# Reshaping a helical minibinder against Spore-associated protein A

A bulky tryptophan on a β-strand marked the binding site on Spore-associated protein A from Streptomycetaceae, a surface built largely of strands and loops. A helical minibinder of 94 residues was edited against it in steps, each compared with the incumbent, the best design up to that point. All structures and binding effects described here, however plausible, were computed rather than measured.

Target sequence: MAAAALTFAPAANAADQVPAASAAAGNHGCSGSLIDSYPVLDQGSTWGTTYLYYDASTGDNCAVAVKSSGGYKGTASLTRVQLERCESSTPGTCGDTDASIEDAGQYSYYAGPVVLNAAGRCLNISAEIWDPTQVEVARIDYTAVHCG

Starting binder: MDYVKELEKLLAIVEGFLARLKKKYRAATDPALKERVLQVIHAAYDFESSVNGQILPILLFPDQPERYPLIARKFNESVVSLVRLTERVREVLR

Predicted complex (target, then binder):
Amino acid sequence: MAAAALTFAPAANAADQVPAASAAAGNHGCSGSLIDSYPVLDQGSTWGTTYLYYDASTGDNCAVAVKSSGGYKGTASLTRVQLERCESSTPGTCGDTDASIEDAGQYSYYAGPVVLNAAGRCLNISAEIWDPTQVEVARIDYTAVHCG
Amino acid sequence: MDYVKELEKLLAIVEGFLARLKKKYRAATDPALKERVLQVIHAAYDFESSVNGQILPILLFPDQPERYPLIARKFNESVVSLVRLTERVREVLR
């Protein structure tokens, strides 16, 4: 079997994005354990998945939004993932936010990872995957979740 | 008031706007018009995201009645925003 038949294109994301081959498999560049995943949907169609990891040793939350074939995987398009820290620890009520981390760009494979310590506080989690013309978008937006 | 039902009505209106805006975008040949239509499409998606962000906590955490004044306030803000979005939609669909 020729090794060339198994050659995968490296991640074609912007220059500051970690190549897929160098990211930890299954963690998408995040530390800690997977604690949730959110399908990124456009009218019921899954364009990708946002993964949320938690590192108990640091208290860090880490998110990555990963494109699927239905979400233009392999083609550069605007892709965004964001975490915000709520002042509140009450599920469903964020209050003001006092920290935010976002990764957005013309990415072929994923946005992120983004890392935010929110121990004892709620998180807002959002992600978007656009088509290349920015006419169509799949998105998720969760307010004041994972309050612990 | 059933705020989930009312918020879903706002979503239905915006989905109708998006369908017409996307049709206009695809038919338009003037680059300046396409850009203006695209900006309104993005504003419509921002509105949709905001409304979905209000619906999900109500569904996920239904036993928190202390939040009802905040829910009512955010709903009223969304209605005002929809009126303004409607004006922008009408302008570009002329």

## 1. F61H

Phe61, in a binder loop, rested on the target's loop residues Pro91 and Gly92. Computed against the starting design, F61H was positive for binding. His61 still lay against Pro91 and now hydrogen-bonded to its backbone. A ring with polar nitrogens probably suited this exposed backbone better than a plain hydrocarbon ring. The swap was carried forward.

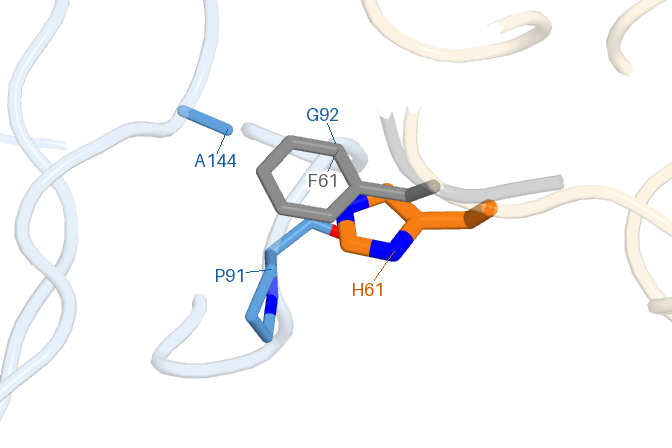
F61H beside target Pro91, Gly92 and Ala144, with the old side chain gray, the new one orange and target residues blue. In every panel, a dashed line is a polar contact in that particular model; the discussion ignores those that don't recur across predictions.

## 2. E15Y

Glu15, in the binder's first helix, only grazed target Gln43. The E15Y variant was predicted to bind less tightly than the incumbent. The tyrosine found no lasting partner, and binder Ser49 lost a hydrogen bond to target Arg139, though the link between these changes was unclear. Glu15 stayed.

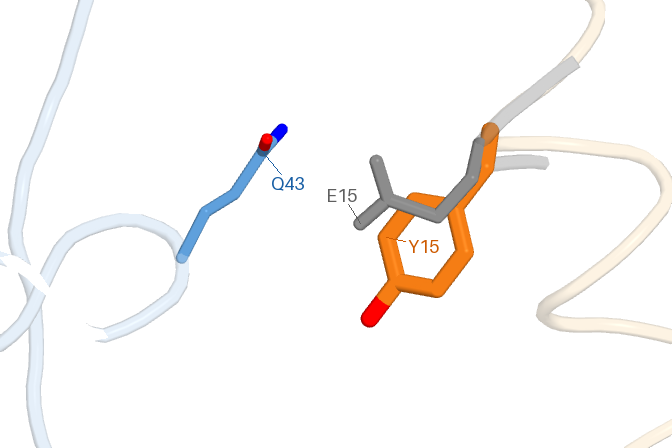
E15Y near target Gln43.

## 3. K22I

Lys22, also in the first helix, lay against target Val135 and Glu136 and formed a salt bridge with the latter. Binding was modelled for K22I, and the swap hurt it badly. No reliable bound arrangement emerged. A short, uncharged isoleucine could not pair with the glutamate, a plausible reason for the loss. Lys22 was retained.

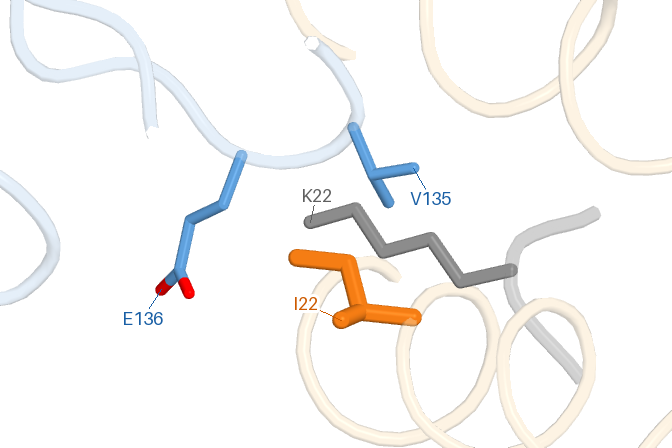
K22I with target Val135 and Glu136.

## 4. P57N

Pro57, in the binder's second helix, sat against target Gly92. The P57N variant gained predicted affinity. Asn57 kept that contact and hydrogen-bonded to the backbones of target Gly92 and Thr143, which proline's side chain could not do. Target Arg139 also traded a salt bridge with binder Glu48 for one with Asp46. The new backbone bonds probably helped, as removing a proline from a helix may have. This variant became the incumbent.

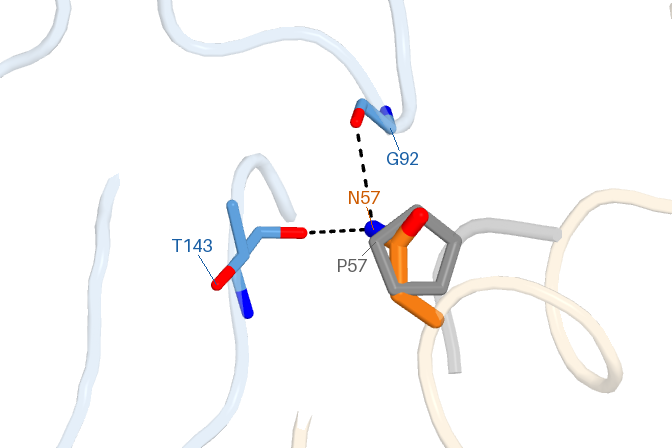
P57N with target Gly92 and Thr143.

## 5. G53S

Gly53, a helical turn earlier in the binder, scarcely reached target Asp141. For G53S, the prediction was that binding rose sharply. Ser53 fitted against Asp141 and hydrogen-bonded both to its backbone and to target Thr143. A small hydroxyl side chain apparently bridged the gap to the strand without crowding it. The swap was kept.

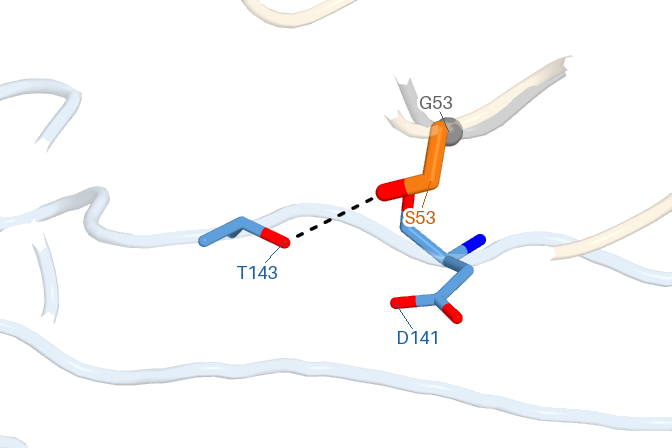
G53S with target Asp141 and Thr143.

## 6. E15Y

In the current incumbent, binder Glu15 had no persistent target contact. Computed against this background, E15Y was flat for binding. Tyr15 now leaned on target Gln43, but that contact seemed to be worth little. The same swap had thus fared differently in different surroundings. The incumbent stood.

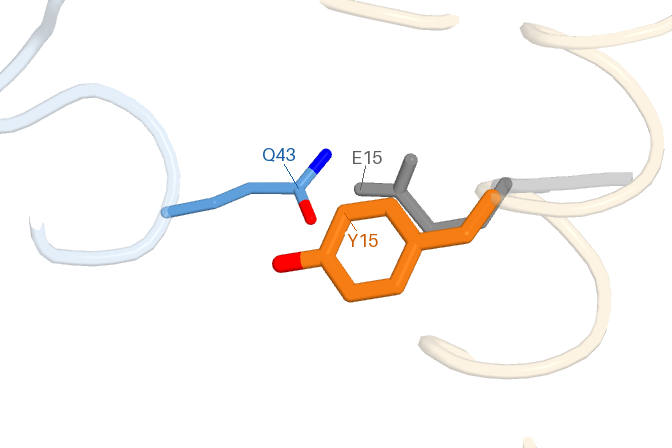
E15Y beside target Gln43.

## 7. N57F/L60D

Binder Asn57 bonded to the backbones of target Gly92 and Thr143, while binder Leu60 rested on target Tyr142. The N57F/L60D variant was expected to bind far less tightly than the incumbent, and it could not be placed on the target with confidence. Phenylalanine removed a hydrogen-bonding amide, and aspartate put a charge where a nonpolar group had met an aromatic ring. Either could have been responsible, and neither was kept.

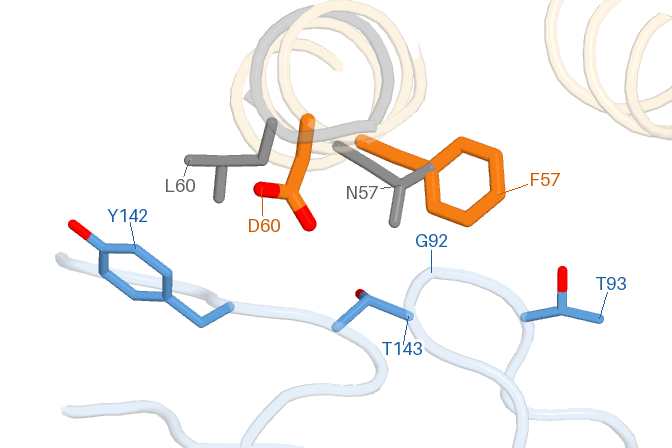
N57F/L60D laid onto the earlier design's pose, with target Gly92, Thr93, Tyr142 and Thr143.

## 8. L38A/L70I

Leu38, in the binder's second helix, touched target Val135, and Leu70, in its third, just brushed target Thr93. Binding was modelled for L38A/L70I, and the pair weakened it greatly. The model settled on no dependable complex. Alanine may have left Val135 poorly covered, or the β-branched isoleucine may have disturbed the binder's helices; the effects could not be separated. Both leucines remained.

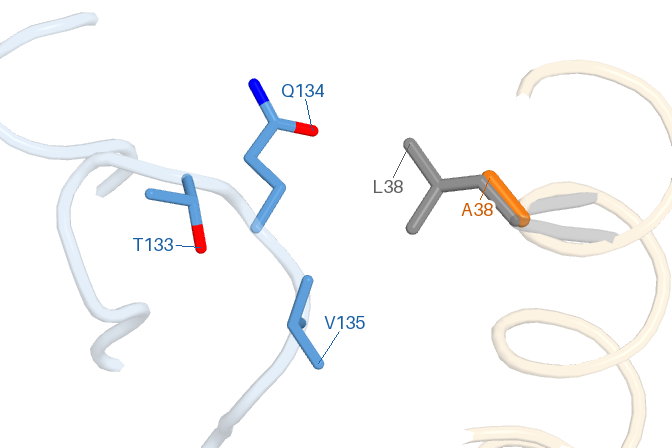
L38A laid onto the earlier design's pose, with target Thr133, Gln134 and Val135.

## 9. Q64V

Gln64, in a binder loop, made only glancing contact with target Pro91. The Q64V variant roughly kept its predicted affinity. Valine made no steady contact, and binder Arg67 lost its hydrogen bond to target Thr93, suggesting that neither interaction mattered much here. The swap was not adopted.

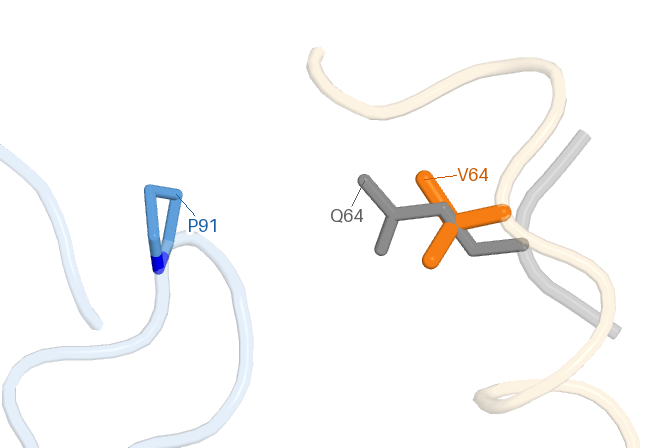
Q64V near target Pro91.

## 10. K22R

Binder Lys22 still lay against target Glu136 and formed its salt bridge. For K22R, the prediction was that binding fell steeply. No trustworthy binding geometry was found, although arginine preserved the positive charge. Charge alone therefore seemed insufficient, and lysine's reach and compact tip may also have mattered. The incumbent was unchanged.

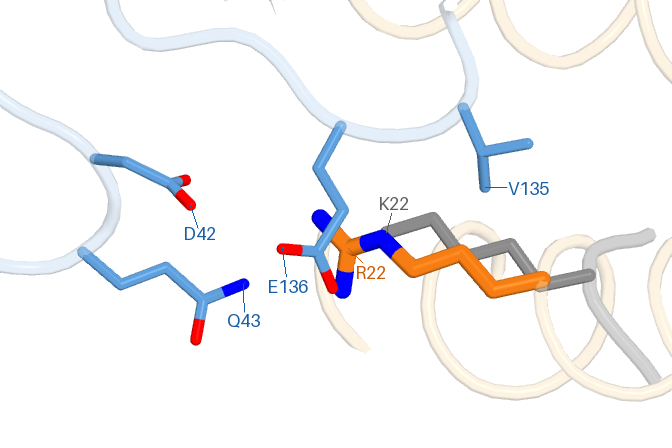
K22R with target Asp42, Gln43, Val135 and Glu136.

## 11. Y25W

Tyr25, in the binder's first helix, covered target Val135. Computed against the incumbent, Y25W was neutral for binding. The larger ring kept that contact and reached target Thr133 as well. Either aromatic residue apparently served, and the extra surface brought no clear benefit. Tyr25 stayed.

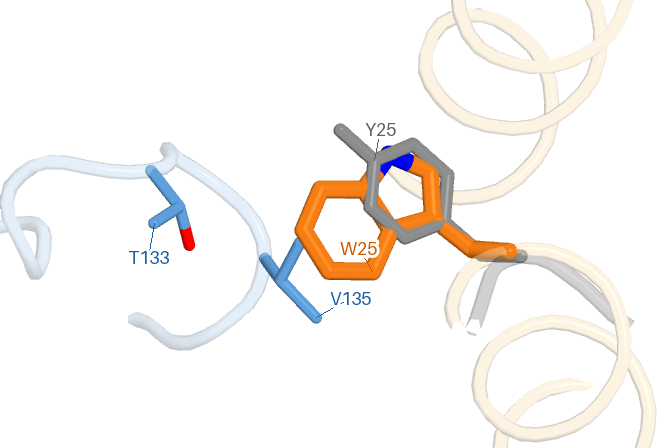
Y25W with target Thr133 and Val135.

## 12. H61L

Binder His61 now lay on target Pro91 and Gly92, hydrogen-bonding to the Gly92 backbone. The H61L variant was predicted to bind much less tightly than the incumbent. Leucine touched only Gly92. Farther off, binder Tyr45 lost its hydrogen bond to target Glu136, and binder Ser53 its bond to the target's Asp141 backbone, although binder Ser49 gained one to Asp141. Together with step 1, this suggested that the position favored a polar ring over a purely nonpolar side chain. His61 was retained.

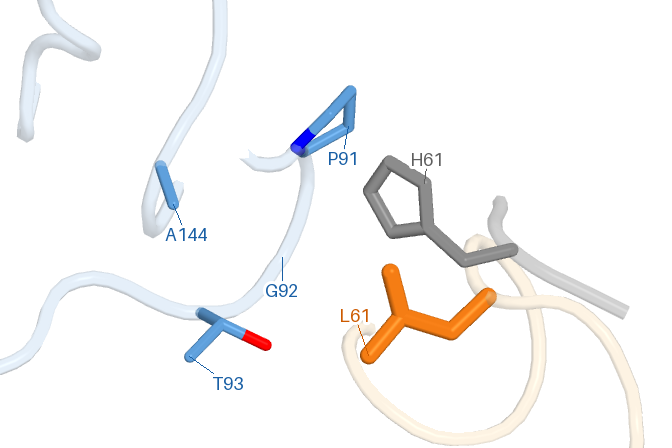
H61L with target Pro91, Gly92, Thr93 and Ala144.

## 13. K22Y

Binder Lys22, paired with target Glu136, was next exchanged for tyrosine. Binding was modelled for K22Y, which hurt it severely, leaving no credible docked structure. Branched, aromatic and even positively charged replacements had now all lost heavily, so the site probably needed both lysine's charge and its slender, flexible shape. The swap was dropped.

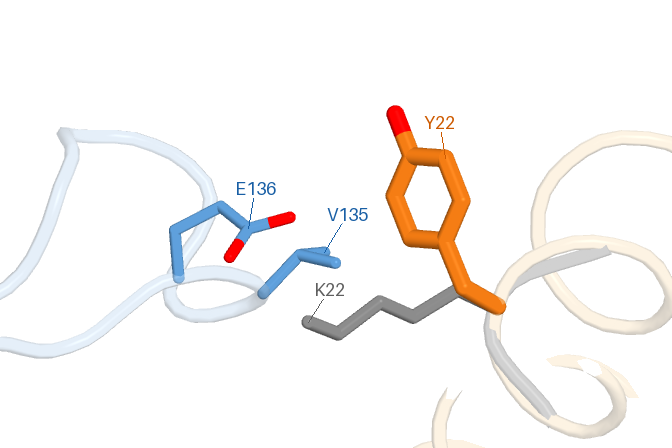
K22Y laid onto the earlier design's pose, with target Val135 and Glu136.

## 14. E15Y/Y45H

Binder Glu15 had no stable partner. Tyr45, in the binder's second helix, lay against target Trp130, Val135 and Val137. It hydrogen-bonded to target Glu136, to the Val135 backbone and, through its own backbone, to target Arg139. The E15Y/Y45H variant gained predicted affinity.

Tyr15 rested on target Gln43. His45 kept the bonds to Val135 and Arg139 and the contact with Val137, but gave up the rest. Binder Ser53 and Asn57 lost their bonds to target Thr143, and binder Glu48 came near the like-charged target Asp42, so the contacts did not explain the gain. E15Y alone had been neutral on this incumbent, which pointed to Y45H or to the combination, but Y45H was never tried alone. Both swaps were carried forward.

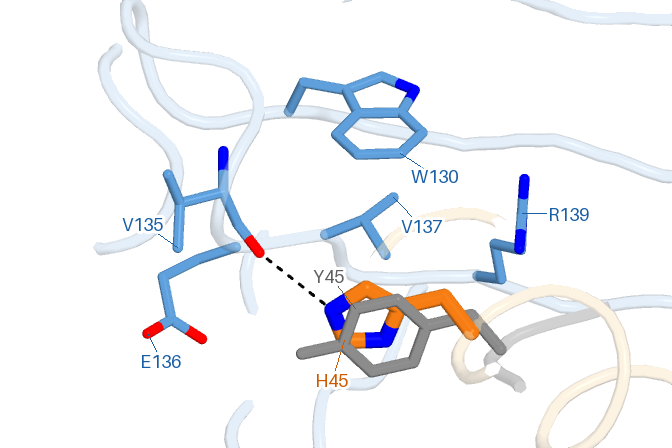
Y45H with target Trp130, Val135, Glu136, Val137 and Arg139.

## 15. Y15L/L38H

Binder Tyr15 touched target Gln43, and binder Leu38 touched target Val135. For Y15L/L38H, the prediction was that binding stayed about level. Leu15 hardly reached Gln43, while His38 moved onto target Gln134 and hydrogen-bonded to the backbones of Thr133 and Gln134. Binder His61 lost its bond to target Gly92. Gains and losses may have cancelled, and the incumbent stood.

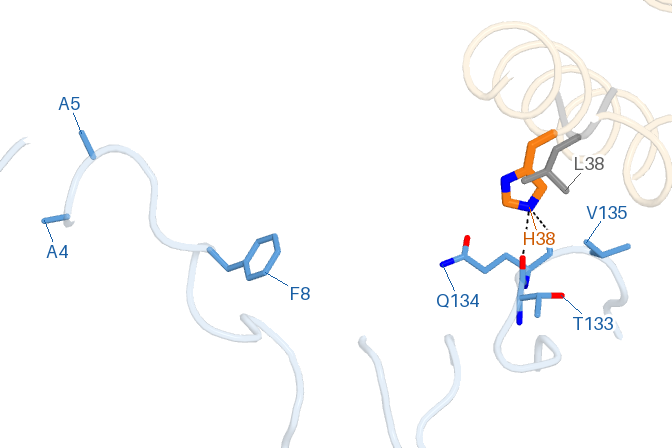
L38H with target Ala4, Ala5, Phe8, Thr133, Gln134 and Val135.

## What the target wanted

The best design came from step 14 and carried E15Y/Y45H/G53S/P57N/F61H. It was predicted to bind far better than the start, with a confidently modelled interface.

Final binder: MDYVKELEKLLAIVYGFLARLKKKYRAATDPALKERVLQVIHAAHDFESSVNSQILNILLHPDQPERYPLIARKFNESVVSLVRLTERVREVLR

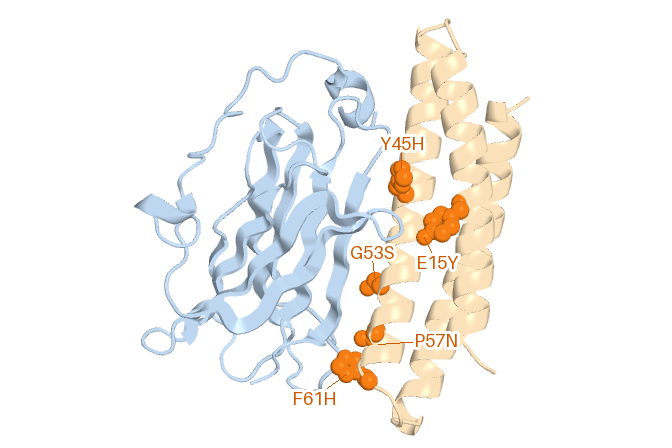
The whole final complex, with the target pale blue, the binder pale orange and side chains that differ from the start as orange spheres.

The predictions favored polar side chains able to reach the target's exposed backbone: binder Ser53 at target Asp141, and binder Asn57 and His61 at the target's Pro91–Gly92 loop. They also favored lysine specifically at binder position 22, opposite target Glu136. Histidine at binder position 45, bonded to the target's Val135 backbone, was favored in company with Tyr15.

Around these, the models retained nonpolar cover from binder Tyr25 and Leu38 on target Val135, and from binder Leu56 and Leu60 on target Tyr142. Binder His42 lay on target Trp130, and binder Asp46 paired with target Arg139, though neither was varied.

The predictions argued against isoleucine, arginine or tyrosine at binder position 22, leucine at 61, and the pairs N57F/L60D and L38A/L70I. Extra aromatic bulk alone at binder position 15 or 25 offered no expected advantage.